Client: The target is a BACON domain-containing protein from Hymenobacteraceae, possibly just one domain of it: MRKILPLLALVTFVLFSACEDDPEEHQVRYEFTSDKADQYRMDYAITSNSESTETVNGTTWSKTVSIPDEEGVGNPTIAAVTVYPPATWVNTPTSAKIKLTIYVDGAVATSRDATLTGSDFNLGIRELASF

The starting binder is an antibody Fv: VH: EVQLVESGGGLVKPGGSLRLSCAASGFTFSKAYMNWVRQAPGKGLEWVGRIKTKADGAPTDYAAPVKGRFTISRDDSKNTLYLQMNSLKSEDTAVYYCTTHRKLRKEKIRISYWGQGTLVTVSS VL: QSVLTQPPSVSGAPGQRVTISCTGSSSKNVSYLYWYWYQQLPGTAPKLIIYGDDKRPSGVPDRFSASKSGPSASLAITGLQAEDEADYYCQSWLYNGNLYLVFGTGTKVTVL

Backbone model:
């Protein structure tokens, strides 16, 4: 009888306390990998209207943000990440094989493999997902 | 049901001005970005500009051919989008559409909605 | 102004399959979001026939289908019918710090 009451309360609590999805927010994880350790700059979206910047020292980087799902907005809500090489690569043969990945709510939304070179210093390499 | 109804088109001389309206219903207009798209006779679709929400400060962006001459505004109390067109040229002759994208309830992907268009003719 | 490139025209006999390509920039810093396709019959507003890369709105026959690959998208019309004679436009979202609508150059489909 008492074990049934806790189980029933747990089931009832799960059914009533199970938040639907949170349609106004999505968990976005950005991931960067490189086959060359160096100092990279990462720009990444933190909302539909703003980005943040970090410096990466090494071969890997990740960041998790909550991005609001702006229901009713005429444009898609987006997640975006851009990697830039260090200035020391400009006018050199230096390159790296890189991968940019965007996860939305724990699942891979998109991924991009590319070769990063000094010619990417100004515009970078970008990957983008919408939700 | 989403409806967009453009009005205010007509014949205008070069150098003149015209204001288009787009009456919106069936969605929360104040939370929607709105676009103007035009189509010259016998030509393709061309984006004109966009206005974001008042919560974002109502920022606007324009295509290069119209920048400085056209102004997009919105009145959320009237659910109405406007396009003020000044210094009109013959190449502005087109059908003008207002459009928006809106999520279906259970989908993350937006459907586009279009009005019927209003014709602007710039001719001497 | 950014545009998506489409062939100016394609043609087919009734019952045949036609495809329409839509190609954007392959630059490393350019990405396209969801692809849309519109059918425009003479004298009418564009009608949405594909959204979200490959999804059909209610009422659009399943002989219309679409796919994407990288900076490109494709519309296929199978079982071509006389009423399919129209202009077709692709559309996507281009991100360069802000999102912009970009339209294809348009394709006239002729039914022979």
């Amino acid at each position: 009888m008492r074990k049934i009451l806790p189980l029933l309360a747990l089931v009832t609590f799960v059914l009533f306390s199970a938040c639907e999805d949170d349609p106004e927010e999505h968990q976005v994880r950005y991931e960067f990998t490189s086959d060359k350790a160096d100092q990279y700059r990462m720009d990444y979206a933190i909302t539909s209207n703003s980005e943040s910047t970090e410096t990466v020292n090494g071969t890997t980087w990740s960041k998790t943000v909550s991005i609001p799902d702006e229901e009713g907005v005429g444009n898609p809500t987006i997640a975006a990440v851009t990697v830039y090489p260090p200035a020391t690569w400009v006018n050199t043969p230096t390159s790296a094989k890189i991968k940019l990945t965007i996860y939305v709510d724990g699942a891979v939304a998109t991924s991009r493999d590319a070769t990063l070179t000094g010619s990417d210093f100004n515009l970078g390499i970008r990957e983008l997902a919408s939700f | 049901e989403v409806q967009l109804v453009e009005s205010g088109g007509g014949l205008v001389k070069p150098g003149g001005s015209l204001r288009l309206s787009c009456a919106a219903s069936g969605f929360t207009f104040s939370k929607a970005y709105m676009n103007w798209v035009r189509q010259a006779p016998g030509k393709g679709l061309e984006w004109v500009g966009r206005i974001k929400t008042k919560a974002d400060g109502a920022p606007t962006d324009y295509a290069a051919p119209v920048k400085g001459r056209f102004t997009i505004s919105r009145d959320d109390s009237k659910n109405t989008l406007y396009l003020q067109m000044n210094s009109l040229k013959s190449e502005d002759t087109a059908v003008y559409y207002c459009t928006t994208h809106r999520k279906l309830r259970k989908e993350k992907i937006r459907i586009s909605y279009w009005g019927q268009g209003t014709l602007v003719t710039v001719s001497s | 102004q950014s545009v998506l490139t489409q062939p100016p025209s394609v043609s087919g006999a009734p019952g045949q399959r036609v495809t329409i390509s839509c190609t954007g920039s392959s630059s490393k810093n350019v990405s396209y979001l969801y692809w849309y396709w519109y059918q425009q019959l003479p004298g009418t507003a564009p009608k949405l026939i594909i959204y979200g890369d490959d999804k059909r709105p209610s009422g659009v026959p399943d002989r219309f289908s679409a796919s994407k690959s990288g900076p490109s998208a494709s519309l296929a019309i199978t079982g071509l019918q006389a009423e399919d004679e129209a202009d077709y436009y692709c559309q996507s979202w281009l991100y360069n710090g802000n999102l912009y609508l970009v339209f294809g150059t348009g394709t006239k489909v002729t039914v022979l």

Where do they meet?

Consultant: The structures and binding changes here are all computational predictions, not observations. H: and L: mark the antibody's heavy and light chains, each numbered sequentially, and target residues have no prefix.

Both chains gather around a target loop that runs from acidic D69, E70 and E71 through V73, G74, N75 and P76. The light chain also covers strands bearing nonpolar I78, A80 and L128 alongside charged E51 and R126. Each variant is made from and compared with the reference, meaning the best design so far.

Client: How does the L:W93L variant fare against the starting design?

Consultant: It is predicted to fare far worse. The tryptophan in CDR-L3 rests against N75 and P76, and with leucine no reliable bound arrangement emerges. The broad ring probably supports that loop in a way leucine cannot.

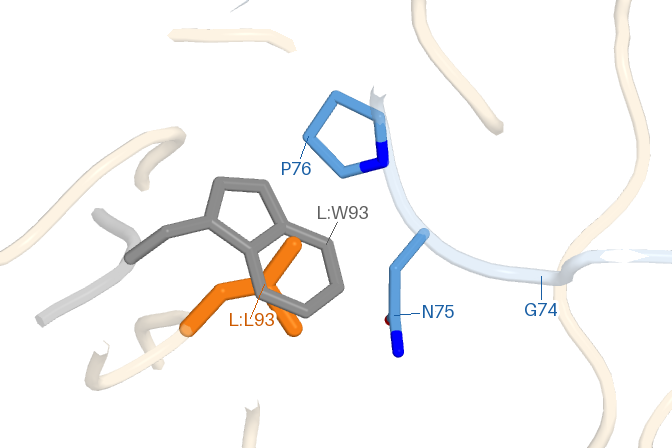
L:W93L near G74, N75 and P76, with the old side chain gray, the new one orange and target residues blue. The close-ups each come from a single predicted structure, whose polar contacts are dashed; a bond that most other predictions lack is treated as absent in the text.

Client: Does binding survive H:R110E with L:N29L intact?

Consultant: Yes, predicted binding is about the same, so the reference stays. In CDR-H3, glutamate gives up arginine's hydrogen bonds to the backbone of E70, V73 and N75 but still lies against N75 and P76. In CDR-L1, leucine keeps asparagine's contact with L123 and its backbone hydrogen bond to R126. New bonds elsewhere, such as H:K103 to T77, may offset the losses.

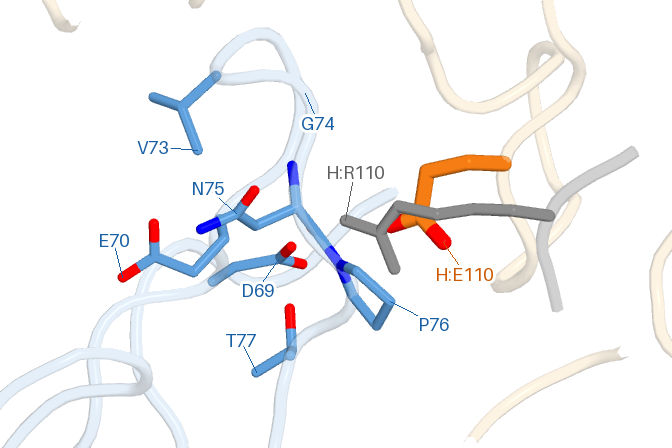
H:R110E beside target residues D69, E70 and V73 through T77.

Client: What do H:R102P and L:S31F do to binding?

Consultant: They strengthen predicted binding, and this variant becomes the reference. In CDR-L1, serine meets only L128, whereas phenylalanine spreads across R126, E127 and L128. In CDR-H3, arginine has no lasting target contact and proline only grazes G72 and V73, but neighboring H:K103 gains a backbone hydrogen bond with V73. The ring may bury more surface and proline may steady its loop, though this pairing cannot apportion the credit.

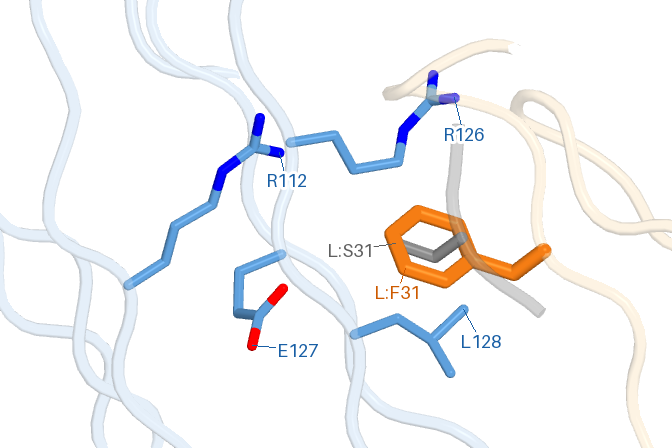
L:S31F beside target residues R112, R126, E127 and L128.

Client: Does H:Y33H with L:F31S give the target a stronger partner than the reference?

Consultant: No, a weaker one is predicted. In CDR-H1, tyrosine lies against N49 and N75, while histidine meets G72, V73 and N75, hydrogen bonding to N75 and, backbone to backbone, V73. Serine at L:31, however, surrenders the ring's contacts with R126 and E127, and H:R110 loses a salt bridge to D69. Such losses may outweigh the new bonds.

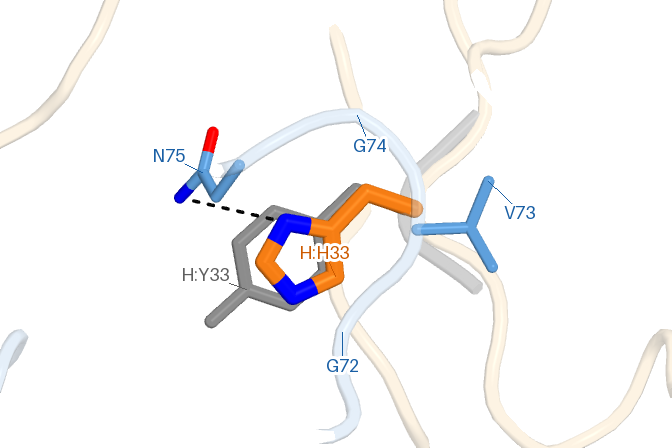
H:Y33H near G72 through N75, with the old binder laid onto the new pose.

Client: How does H:R105M compare with the reference?

Consultant: It fares about equally in the prediction and is not kept. This CDR-H3 arginine contacts E20 and forms a salt bridge with E71, while methionine merely brushes E71. The charge pair apparently adds little, as is common where water competes for both partners.

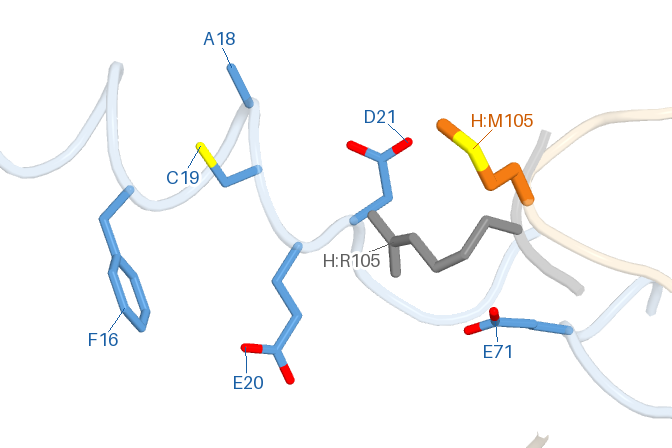
H:R105M with target residues including E20, D21 and E71.

Client: Does binding come through L:W93S intact?

Consultant: No, it is predicted to weaken. Serine hydrogen bonds to N75, but tryptophan's packing across G74, N75 and P76 disappears and the binder shifts position. As with leucine, the missing ring looks like the problem.

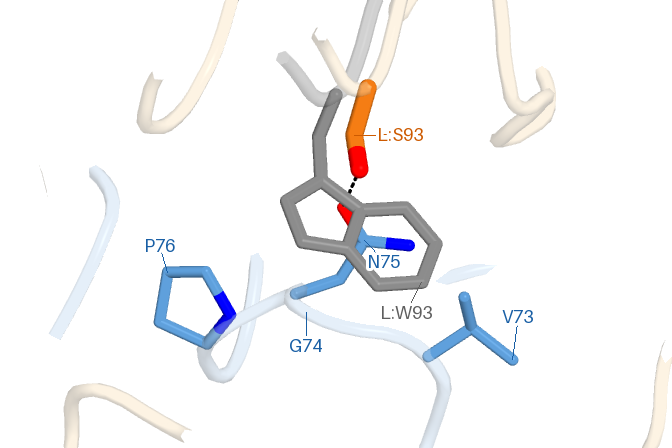
L:W93S beside target residues V73 through P76.

Client: What does L:L99D do to binding?

Consultant: It weakens modelled binding. This CDR-L3 leucine nestles against N49, N75 and P76, and its backbone hydrogen bonds to N49. Aspartate keeps only N75, adding a hydrogen bond there. That probably fails to repay the lost packing and the cost of drawing a charge out of water.

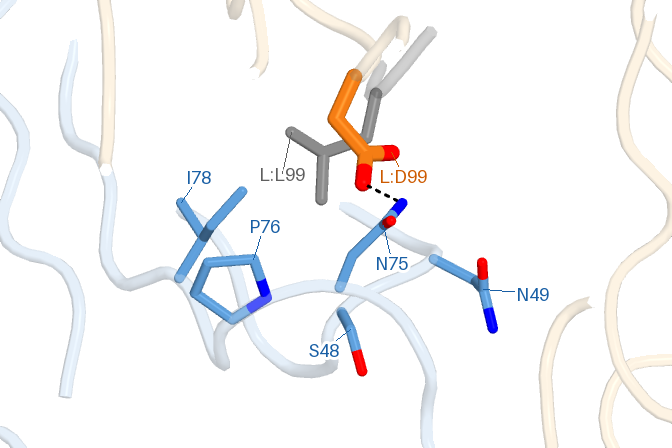
L:L99D among target residues S48, N49, N75, P76 and I78.

Client: Do L:Y34A and L:L99K make a stronger partner?

Consultant: No, a far weaker one is predicted, with no dependable pose to inspect. In the reference, L:Y34 of CDR-L1 and L:L99 both touch P76. Removing a ring and adding a charge may undermine that shared packing, but either substitution could dominate.

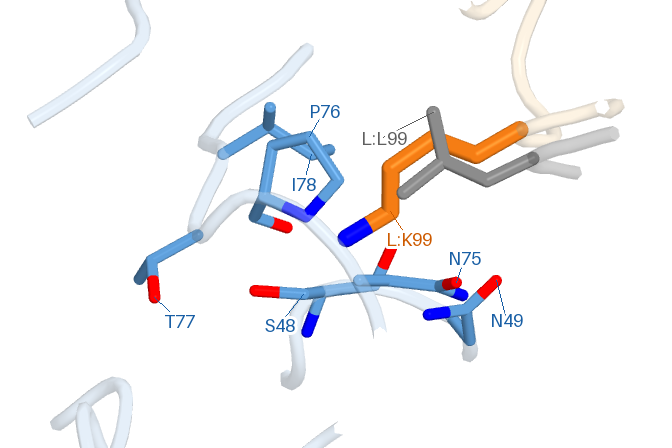
L:L99K near S48, N49 and N75 through I78, with the variant laid onto the earlier design's pose.

Client: How does the variant with H:R110E and L:L99I fare?

Consultant: About equally, by prediction, so neither is carried forward. Glutamate stays against N75 but loses arginine's salt bridge to D69 and hydrogen bonds to V73, N75 and T77. Isoleucine keeps N75 and trades N49 and P76 for I78. A nonpolar residue of leucine's size seems acceptable here, and the arginine's polar network again looks replaceable.

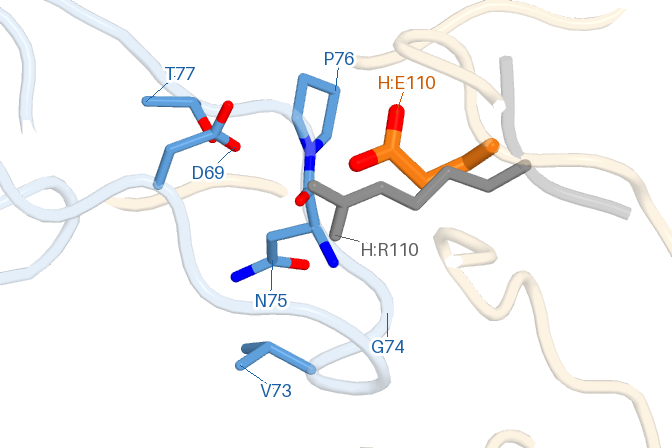
H:R110E beside target residues D69 and V73 through T77.

Client: Does binding survive H:Y33N intact?

Consultant: Yes, and it is predicted to improve, making this the new reference. Where tyrosine leans on N49 and N75, asparagine hydrogen bonds to N75, sits against V73 and pairs its backbone with that of V73. A compact polar residue may fit this loop more closely. Histidine makes similar bonds, which hints that L:F31S is the liability in that earlier pair.

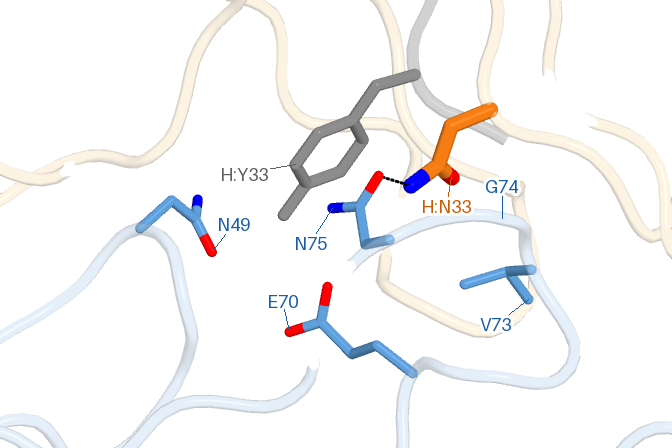
H:Y33N with target residues N49, E70, V73, G74 and N75.

Client: What effect does L:Y95W have on binding?

Consultant: It greatly weakens predicted binding. This CDR-L3 tyrosine lays its ring on I78, A80 and L128 while hydrogen bonding to E51. Tryptophan keeps that packing and adds R126, but the E51 bond goes, as does the backbone bond from L:N29 to R126. More aromatic surface apparently cannot replace a well-placed hydroxyl.

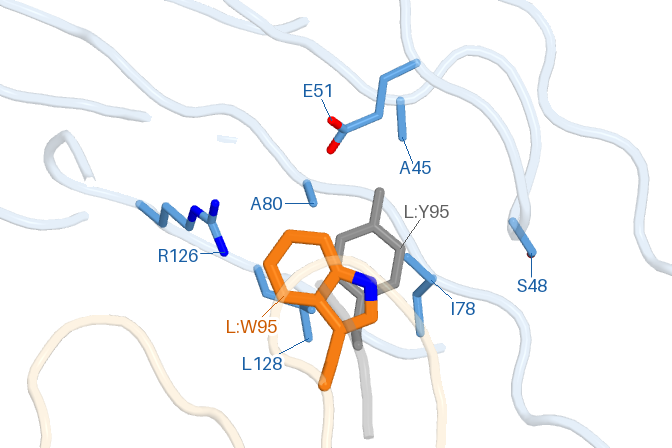
L:Y95W with target residues including E51, I78, A80, R126 and L128.

Client: Does L:Y95S offer the target a stronger partner?

Consultant: No, a much weaker one in the prediction. Serine only skims L128, losing E51, I78 and A80, and the binder settles differently. It has a hydroxyl too, but presumably lacks the reach to put it where tyrosine does.

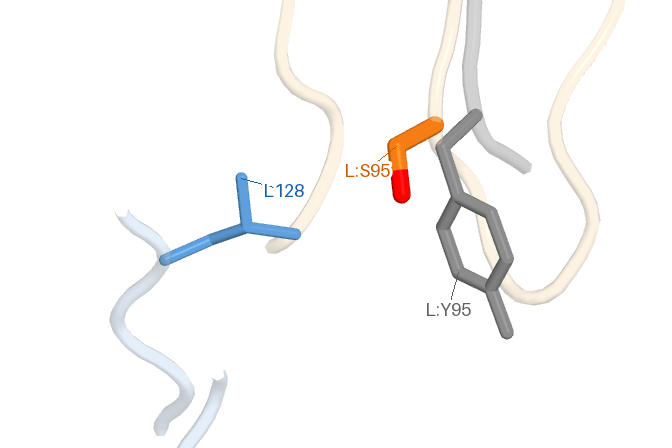
L:Y95S near L128, with the old binder laid onto the new pose.

Client: How does L:Y95G fare against the reference?

Consultant: It is computed to fare far worse. Glycine makes no persistent target contact, so both the E51 bond and the nonpolar packing vanish. L:L99 picks up I78, evidently without filling the gap.

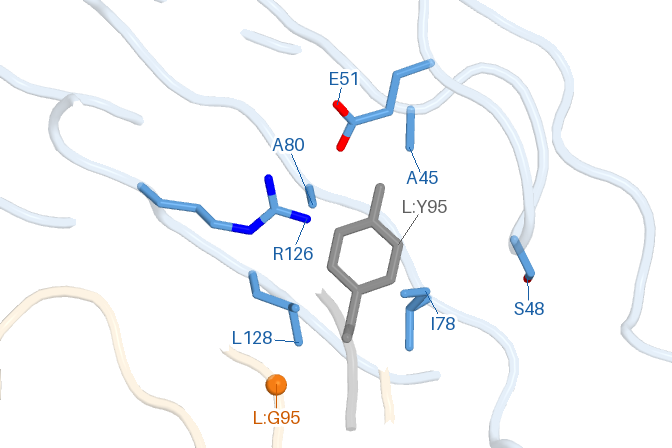
L:Y95G with target residues including E51, I78, A80 and L128.

Client: Does binding stay intact with L:F31S and L:G97R?

Consultant: No, it is expected to weaken. Glycine in CDR-L3 hardly meets the target, whereas arginine forms salt bridges with D43 and E51 and a hydrogen bond to Y84, while approaching the like charge of R126. Serine again drops the ring's contacts with R126 and E127. Lost packing, repulsion or both could outweigh the new salt bridges.

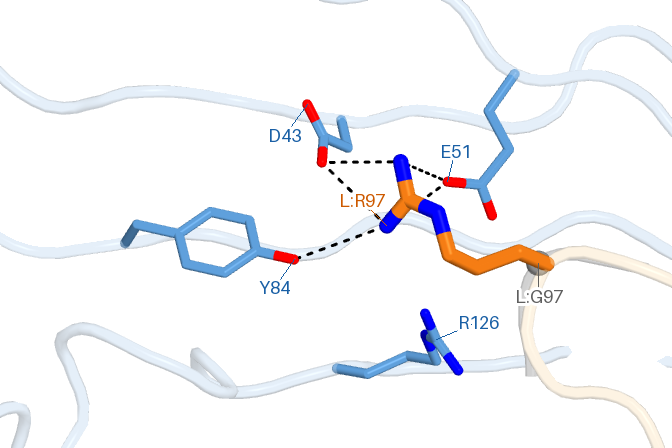
L:G97R among target residues D43, E51, Y84 and R126.

Client: What does L:F31W do to binding?

Consultant: It sharply weakens modelled binding. Tryptophan touches R126, E127 and L128 just as phenylalanine does, so the contacts do not explain the drop. An awkward fit for the larger ring is only a guess.

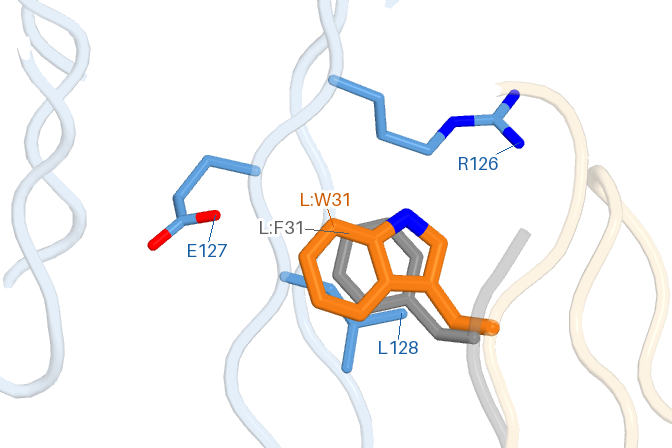
L:F31W beside target residues R126, E127 and L128.

Client: Is the variant with L:Y34A and L:Y95R a stronger partner?

Consultant: No, it is predicted to be far weaker, and no trustworthy complex forms. One ring is taken from P76 and another from I78, A80 and L128. Arginine could in principle pair with E51, but nothing supports that here. The other L:Y95 variants suggest that losing this tyrosine could suffice, leaving the share of L:Y34A unknown.

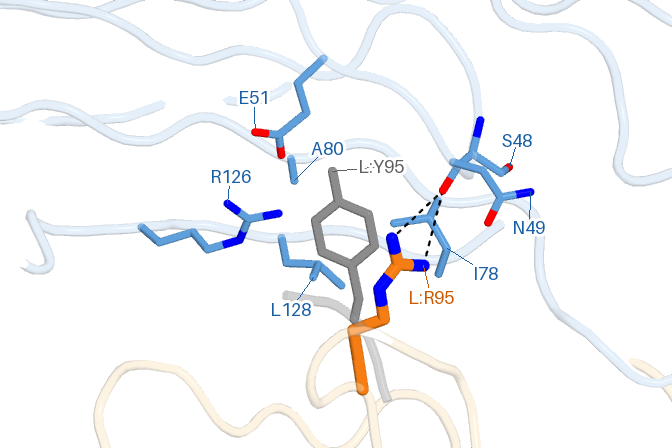
L:Y95R near E51, I78, A80, R126 and L128, with the variant laid onto the earlier design's pose.

Client: How does L:L99V compare with the reference?

Consultant: It fares far worse in the prediction. In this reference, leucine touches S48, N75 and P76 and shares a backbone hydrogen bond with S48. Valine retains only P76. Since the similarly branched isoleucine is tolerated in an earlier pairing, valine's shorter reach is the likelier cause.

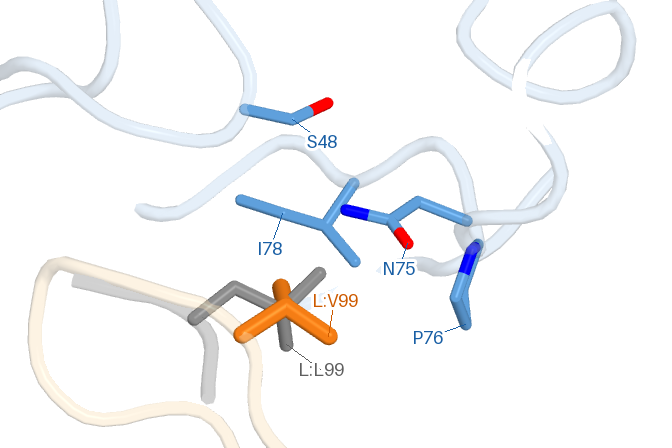
L:L99V among target residues S48, N75, P76 and I78.

Client: Which design comes out best overall?

Consultant: The one carrying H:Y33N, H:R102P and L:S31F, predicted to bind far better than the start and with a confidently modelled interface: VH: EVQLVESGGGLVKPGGSLRLSCAASGFTFSKANMNWVRQAPGKGLEWVGRIKTKADGAPTDYAAPVKGRFTISRDDSKNTLYLQMNSLKSEDTAVYYCTTHPKLRKEKIRISYWGQGTLVTVSS VL: QSVLTQPPSVSGAPGQRVTISCTGSSSKNVFYLYWYWYQQLPGTAPKLIIYGDDKRPSGVPDRFSASKSGPSASLAITGLQAEDEADYYCQSWLYNGNLYLVFGTGTKVTVL

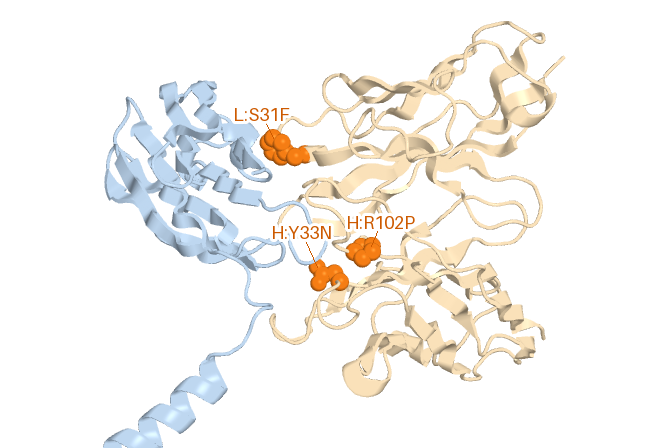
The final complex, with the target pale blue, the binder pale orange and side chains that differ from the start as orange spheres.

Client: So what does this target want from a binder?

Consultant: On the strands, the predictions favor tyrosine at L:95, covering I78, A80 and L128 while bonding to E51, and phenylalanine at L:31, lying along R126 to L128. Around N75 and P76, they favor tryptophan at L:93, a leucine-sized nonpolar residue at L:99 and a compact, hydrogen-bonding asparagine at H:33. Proline at H:102 and tyrosine at L:34 are reasonable to retain, though neither is assessed alone.

They disfavor shrinking L:93, L:95 or L:99, putting a charge at L:99, and enlarging L:31 or L:95 to tryptophan. Salt bridges from H:105 and H:110 appear dispensable, so predicted binding seems to depend more on closely fitted side chains than on extra charge pairs.